A histidine sits on a helix in this site, with acidic and hydrophobic side chains nearby and a strand running alongside. It belongs to the target, a bacterial protein of the nuclear transport factor 2 family, and the binder is a nanobody of 114 residues.

Target sequence: MTQAEGTQPLDELIEAVHWYFDALYEGDAELFAKVMHPRVRLFSATDEPMVELDLPTYMDIVRNRPSPASRNDPRHDRVLSIEVATPTTAHVRVQDAVLPKMFTDDLTFLRVDGQWKIVSKVWHYVLAEPGAPKV

Starting nanobody: DVQLQESGGGLVQAGGSLRLSCAASGSFLNFYSVGWWRQAPGKEREFVARIIYQTLTILADSVKGRFTISIDSAENTLALQMNRLKPEDTAVYYCFAYSRREYWGQGTQVTVSS

Folding the sequences together gives this model.
Amino acid sequence: MTQAEGTQPLDELIEAVHWYFDALYEGDAELFAKVMHPRVRLFSATDEPMVELDLPTYMDIVRNRPSPASRNDPRHDRVLSIEVATPTTAHVRVQDAVLPKMFTDDLTFLRVDGQWKIVSKVWHYVLAEPGAPKV
Amino acid sequence: DVQLQESGGGLVQAGGSLRLSCAASGSFLNFYSVGWWRQAPGKEREFVARIIYQTLTILADSVKGRFTISIDSAENTLALQMNRLKPEDTAVYYCFAYSRREYWGQGTQVTVSS
């Protein structure tokens, strides 16, 4: 029986998703830059006009808002689906929050130089209701 | 540093049930993923079930509808409930956890007799 034999691509992807959640919760723009590909694009049509962001713009937004951690918000991180479709492509659907916004994020990953990087984030949010149960 | 210990293995007749448990030296809620793999004699270790980020459960096709995976937060254990066992389920079952690196238990034997 051998312990600690090699990491499977799925486990590496789960770890990348963990860093994504931590970056969001902590408001850590530098951590986002490590998990996102430099050419990432971010889109949402929840609001009009449609939002389109590149990485530098997204990092500025993150730096200039209060983080969920700074407000001691409960974590709402969930993985709804995860699929490693090919050696270099994967998709993960997650839920997370920067209250009062509750997000469903579709994340498309490429495996580049042995690392999973987000190349697309497409999201929709709903507003949390006052007094909603925390879990 | 993190240790995983399985229990609940044994000999059972086909059609029967077993419940495996895994205890950890740290909280199961701190792992990004936890699960069960198995290895039959002469075969490679194969995936059985996992829970990803405490919310997404994935089961191997061969055990869907028969096996259930769960975390008991109060007891800090990872469980595998195995129902309608078949001789093909005979294997050493390993508890698995992942957080920055892999952690494996030492395994518990499950033997399903005809």

Numbering is sequential along each chain, not by an antibody scheme. All structures and binding changes here are computed, and none is measured at the bench.

The histidine is the target's H18, and its helical neighbours include L10, D11, I14, E15 and F21. The strand runs from R78 to I82. The nanobody initially meets this surface with Y32 in CDR1, with R50, I52, Y53, T55 and L56 in CDR2, and with F96, Y98 and E102 in CDR3. Every replacement is in the nanobody. Each candidate is built on and compared with the reference, the best design up to that point.

## Candidate 1

Y53F with L56F is predicted to bind far more weakly than the reference. In CDR2, Y53 hydrogen-bonds to the target's H18 and rests against F21 and V79, while L56 covers strand residues L80, S81 and I82. The candidate cannot be placed reliably on the target, so neither the missing hydroxyl nor the added bulk can be singled out. The starting design remains the reference.

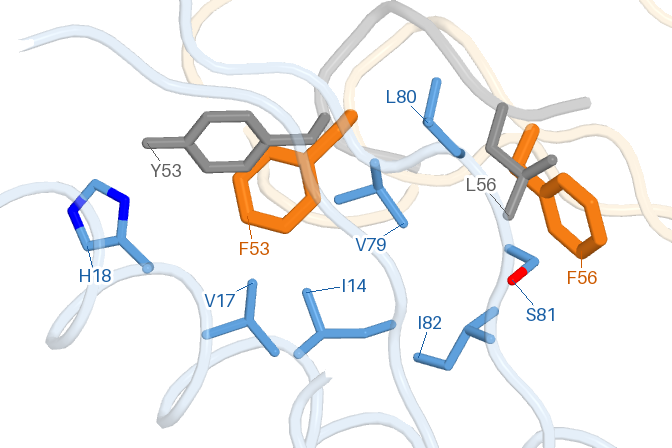
Y53F and L56F near the target's H18, V79 and I82, with old side chains in gray, new ones in orange and target residues in blue. Each close-up shows one of several predicted models, with close polar atoms joined by dashes; some don't hold up in repeat predictions, and the text doesn't count them.

## Candidate 2

With Y53S, the modelled interaction is undermined. Serine keeps the hydrogen bond to the target's H18 and the contact with V79, but gives up the ring's packing against H18 and F21. A hydroxyl alone seems a poor substitute for tyrosine, so Y53 stays.

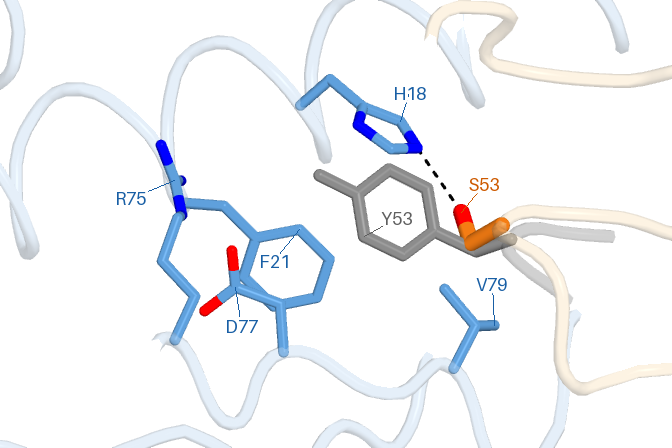
Y53S beside the target's H18, F21 and V79.

## Candidate 3

T55S probably makes a better binder, by prediction. In CDR2, both threonine and serine lie against the target's R78 and hydrogen-bond to the backbone of V79. Elsewhere, the binder's E102 gains a hydrogen bond to target T7. The unchanged local contacts do not explain the gain, though they suggest the methyl group is dispensable. This candidate becomes the reference.

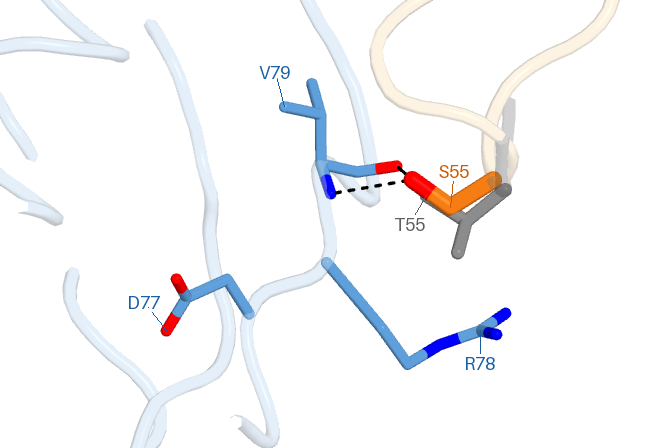
T55S beside the target's D77, R78 and V79.

## Candidate 4

In the Y32R and Y98F variant, the computed association is weaker than in the reference. Arginine in CDR1 preserves the tyrosine's contact and hydrogen bond with the target's H18, and turns its packing against E15 into a salt bridge. In CDR3, F98 stays against D11 but loses the hydrogen bond to E15, and the binder's E102 loses its bond to T7. The salt bridge brings no net benefit in this pair, and neither replacement is kept.

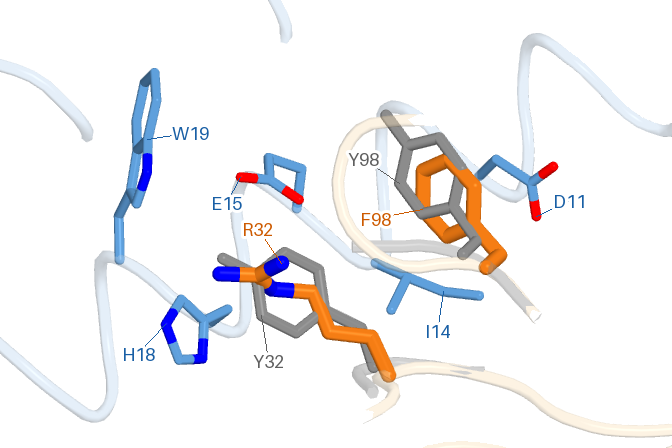
Y32R and Y98F with the target's D11, E15 and H18.

## Candidate 5

For E102R, the predicted strength of binding grows. This CDR3 glutamate hydrogen-bonds to the target's T7 but holds a negative charge near D11. Arginine forms a salt bridge with D11 and leans against Q8. The pose shifts, bringing the binder's F47 and I58 against target E5. Exchanging repulsion for attraction is the likely benefit, and R102 joins S55 in the reference.

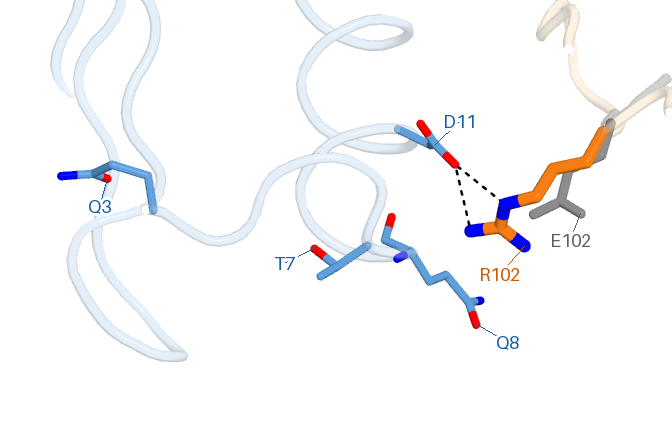
E102R among the target's T7, Q8 and D11.

## Candidate 6

When Y53S is made on this new reference, predicted binding goes down. The tyrosine now reaches the target's D77 as well as H18, F21 and V79. Serine retains only the H18 hydrogen bond and the V79 contact. A new salt bridge from the binder's R100 to target E15 apparently cannot make up for the ring, and Y53 is retained.

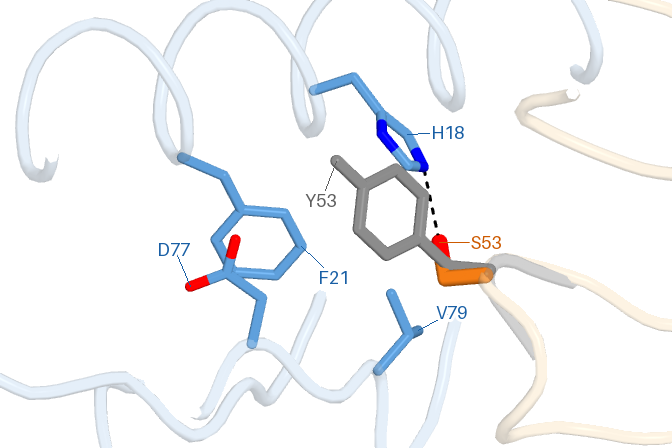
Y53S with the target's H18, F21, D77 and V79.

## Candidate 7

Y53F with Y98K is computed to be weaker than the reference. F53 loses the hydrogen bond to the target's H18 and the D77 contact, settling among I14, V17, H18, F21 and V79. K98 merely grazes E15, where tyrosine hydrogen-bonded to it and lay against D11. The pose shifts: the binder's R50 and I52 gain contacts with I14 and I82 respectively, but L56 leaves L80, and F47 and I58 leave E5. Either replacement could be responsible, and both are dropped.

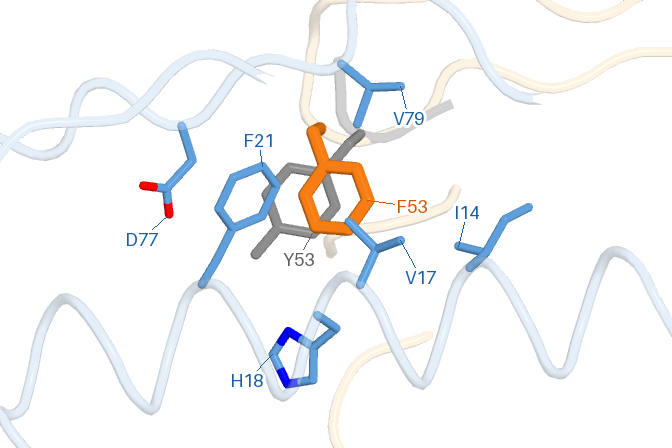
Y53F among the target's I14, V17, H18, F21 and V79.

## Candidate 8

Y98I severely undermines the predicted interaction. Isoleucine still touches the target's D11 but has no contact with E15, to which tyrosine hydrogen-bonds. A short, branched side chain may be unable to span these acidic residues as a flat ring can. The reference keeps Y98.

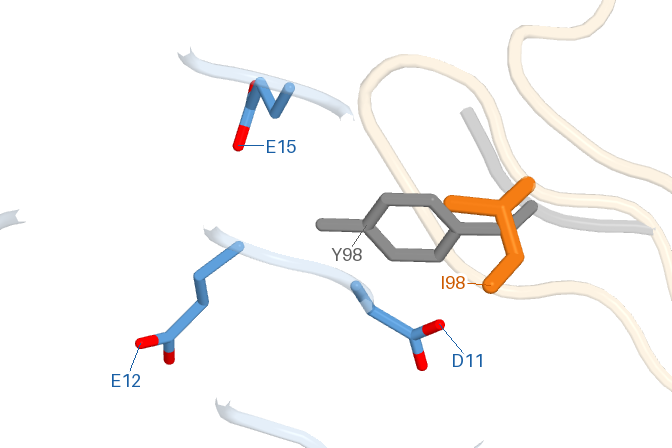
Y98I beside the target's D11, E12 and E15.

## Candidate 9

R50N is probably a much worse binder, according to the computation. Arginine in CDR2 forms a salt bridge with the target's D11, whereas the shorter, neutral asparagine only brushes L10. The binder's W37, F47 and I52 also lose their respective contacts with G6, E5 and V79. The charge pair plausibly anchors this region, and R50 stays.

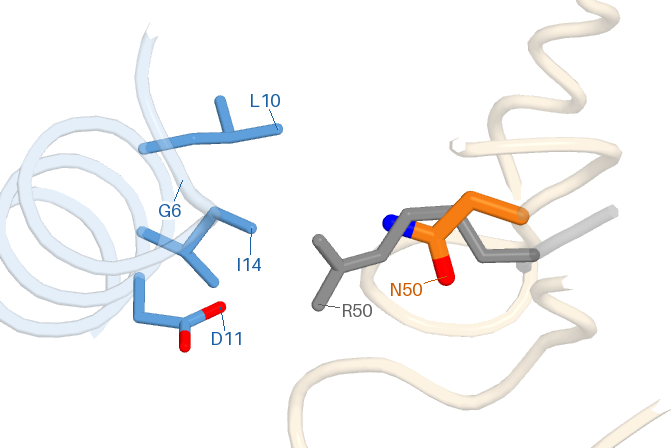
R50N with the target's L10, D11 and I14.

## Candidate 10

In the I52L and Y53G variant, the modelled association is far weaker than in the reference. I52 sits between the target's I14 and V79, and Y53 covers H18, F21, D77 and V79. No dependable arrangement emerges for the candidate. Losing the ring is a plausible cause, given the serine results, but leucine's different shape may also contribute. Both are discarded.

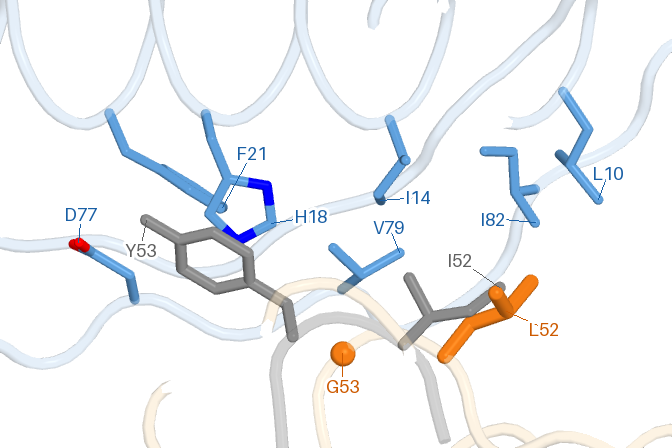
I52L and Y53G near the target's I14, H18, F21 and V79.

## Candidate 11

For L56P, the expected strength of binding shrinks sharply. Leucine lies along the target's strand from V79 to I82, and with proline the position of the binder becomes uncertain. Proline offers less hydrophobic reach and constrains the backbone, either of which could disturb CDR2. L56 is retained.

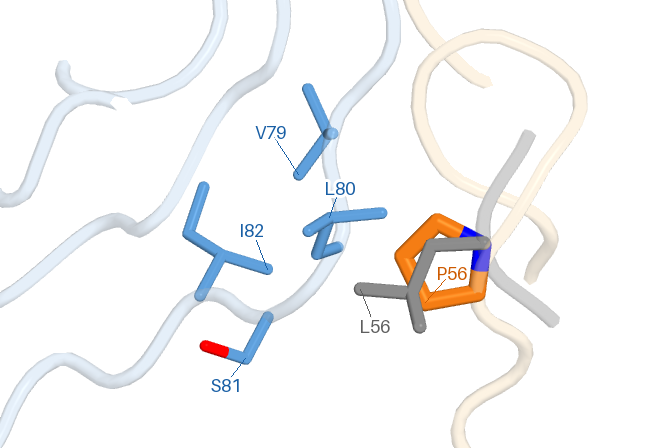
L56P beside the target's V79, L80, S81 and I82.

## Candidate 12

With L56F and Y98H, predicted binding goes down. F56 touches the same target stretch as leucine, V79 to I82. H98 keeps the D11 contact and the E15 hydrogen bond, and also lies against E15. The binder's I52 loses contact with V79, perhaps displaced by the larger ring at 56. With so much preserved, the contacts do not settle the cause. The reference is unchanged.

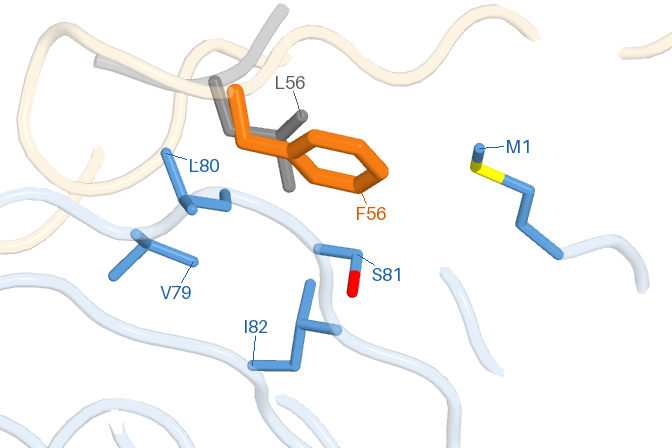
L56F along the target's V79, L80, S81 and I82.

## Candidate 13

I52T is predicted to be far weaker than the reference. Isoleucine bridges the target's I14 on the helix and V79 on the strand, and the threonine variant yields no trustworthy pose. A smaller, polar side chain presumably fits poorly between these hydrophobic partners, so I52 stays.

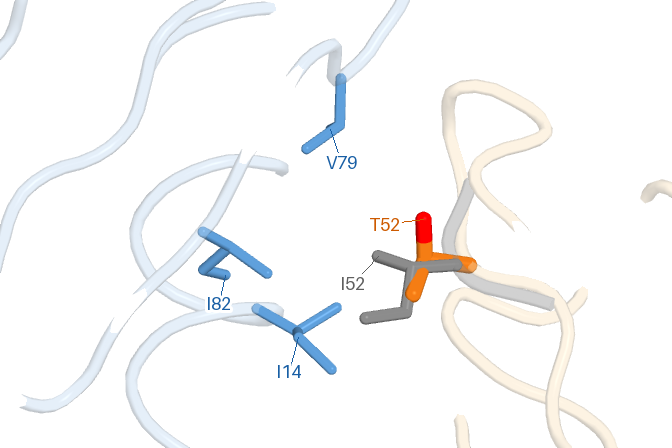
I52T, laid onto the earlier design's pose, near the target's I14, V79 and I82.

## Candidate 14

R102W greatly undermines the computed interaction. Tryptophan touches the target's D11 but gives up arginine's salt bridge to it and the contact with Q8. The pose shifts, and the binder's W37 leaves G6 while F47 and I58 leave E5. Together with the glutamate comparison, this suggests that position 102 benefits from positive charge rather than bulk. R102 remains.

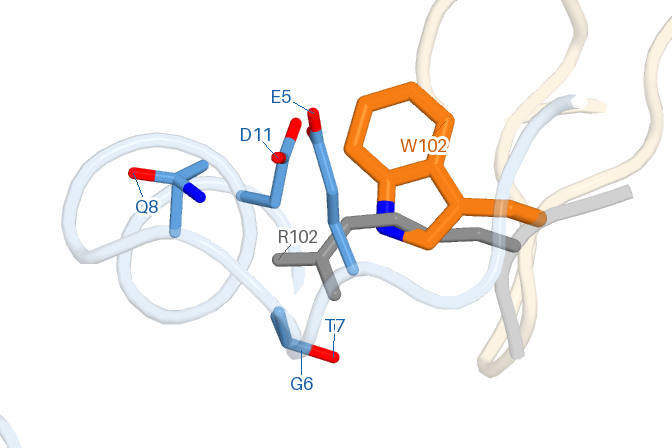
R102W with the target's E5, G6, Q8 and D11.

## Candidate 15

Y32N probably makes a much worse binder, by prediction. In the current reference, Y32 spreads over the target's I14, E15 and H18. Asparagine contacts only H18, although it hydrogen-bonds there. The binder's Y98 also loses its bond to E15, and R100 leaves target W19. Broad coverage of the helix seems to matter more than the added bond, and Y32 is kept.

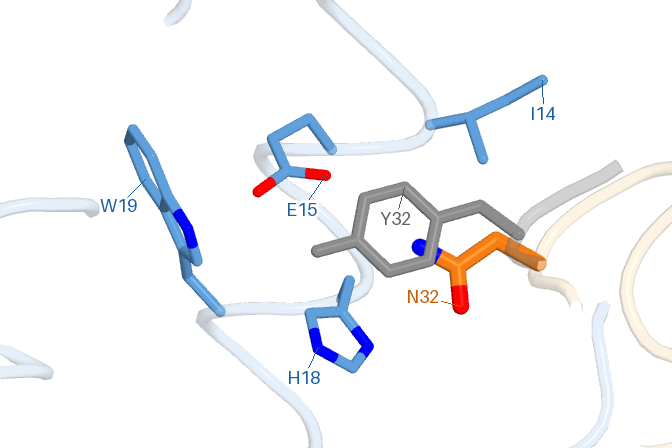
Y32N beside the target's I14, E15, H18 and W19.

## Candidate 16

In the Y98F and R100G variant, the predicted association is stronger than in the reference. F98 lies against the target's D11 and E15, without tyrosine's hydrogen bond. Also in CDR3, G100 gives up arginine's contact with W19 and only skims E15. The binder's W37, F47 and I58 lose their contacts with G6 and E5.

These mostly lost contacts do not explain the gain, though glycine might let the loop settle differently. Y98F also appears in the weaker candidate 4, and neither replacement is tested alone, so the credit belongs to the pair. Both enter the reference.

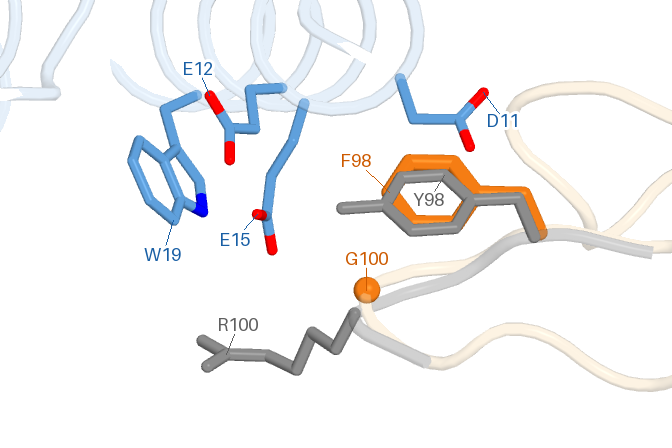
Y98F and R100G with the target's D11, E15 and W19.

## Candidate 17

For I58V, the predicted strength of binding holds about level. Isoleucine at the edge of CDR2 only grazes the target's I82, while valine touches A4 instead. Exchanging one peripheral contact for another seems to matter little, and the reference keeps I58.

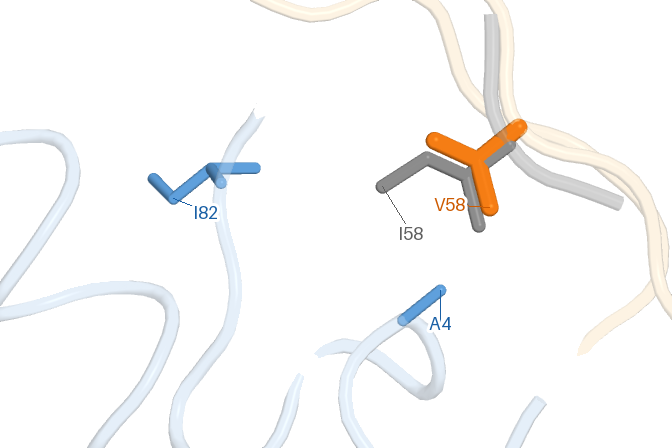
I58V with the target's A4 and I82.

## What this target asks of a binder

The best design is candidate 16, carrying T55S, Y98F, R100G and E102R. It is predicted to bind far better than the starting nanobody, and its interface is modelled with confidence.

Final nanobody: DVQLQESGGGLVQAGGSLRLSCAASGSFLNFYSVGWWRQAPGKEREFVARIIYQSLTILADSVKGRFTISIDSAENTLALQMNRLKPEDTAVYYCFAFSGRRYWGQGTQVTVSS

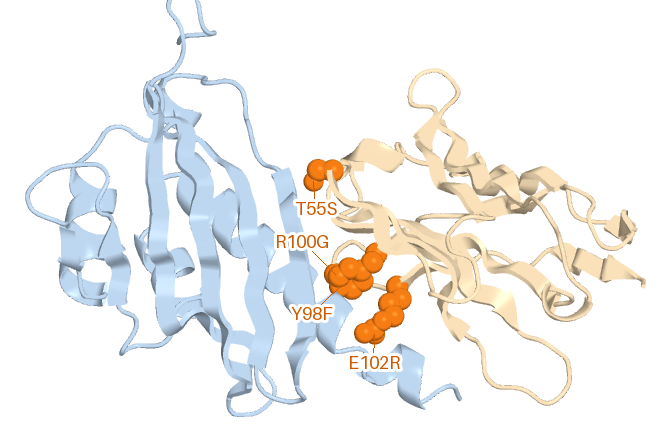
The final complex, with the target in pale blue, the binder in pale orange and side chains that differ from the start as orange spheres.

The predictions favor positive charge facing the target's D11, supplied by the binder's R50 and R102. Both form salt bridges there, while R102 and framework residue W104 also touch target E5.

Along the helix, they favor aromatic rings. The binder's Y32 and Y53 each lie against H18 and hydrogen-bond to it, with Y32 extending to E15 and Y53 to F21, D77 and V79. A ring at 98 covers D11 and E15, and needs no hydroxyl when paired with G100.

Toward the strand, they favor aliphatic side chains in CDR2, with I52 between the target's I14 and V79 and L56 along V79 to I82. Serine suits position 55, where it hydrogen-bonds to the V79 backbone, and position 58 accepts isoleucine or valine.

The predictions argue against an acidic or bulky neutral residue at 102, a short neutral one at 50, a polar one at 52, proline at 56 and isoleucine at 98. They also discourage small polar residues at 32 and 53, which can bond to the target's H18 but leave much of the surrounding surface uncovered.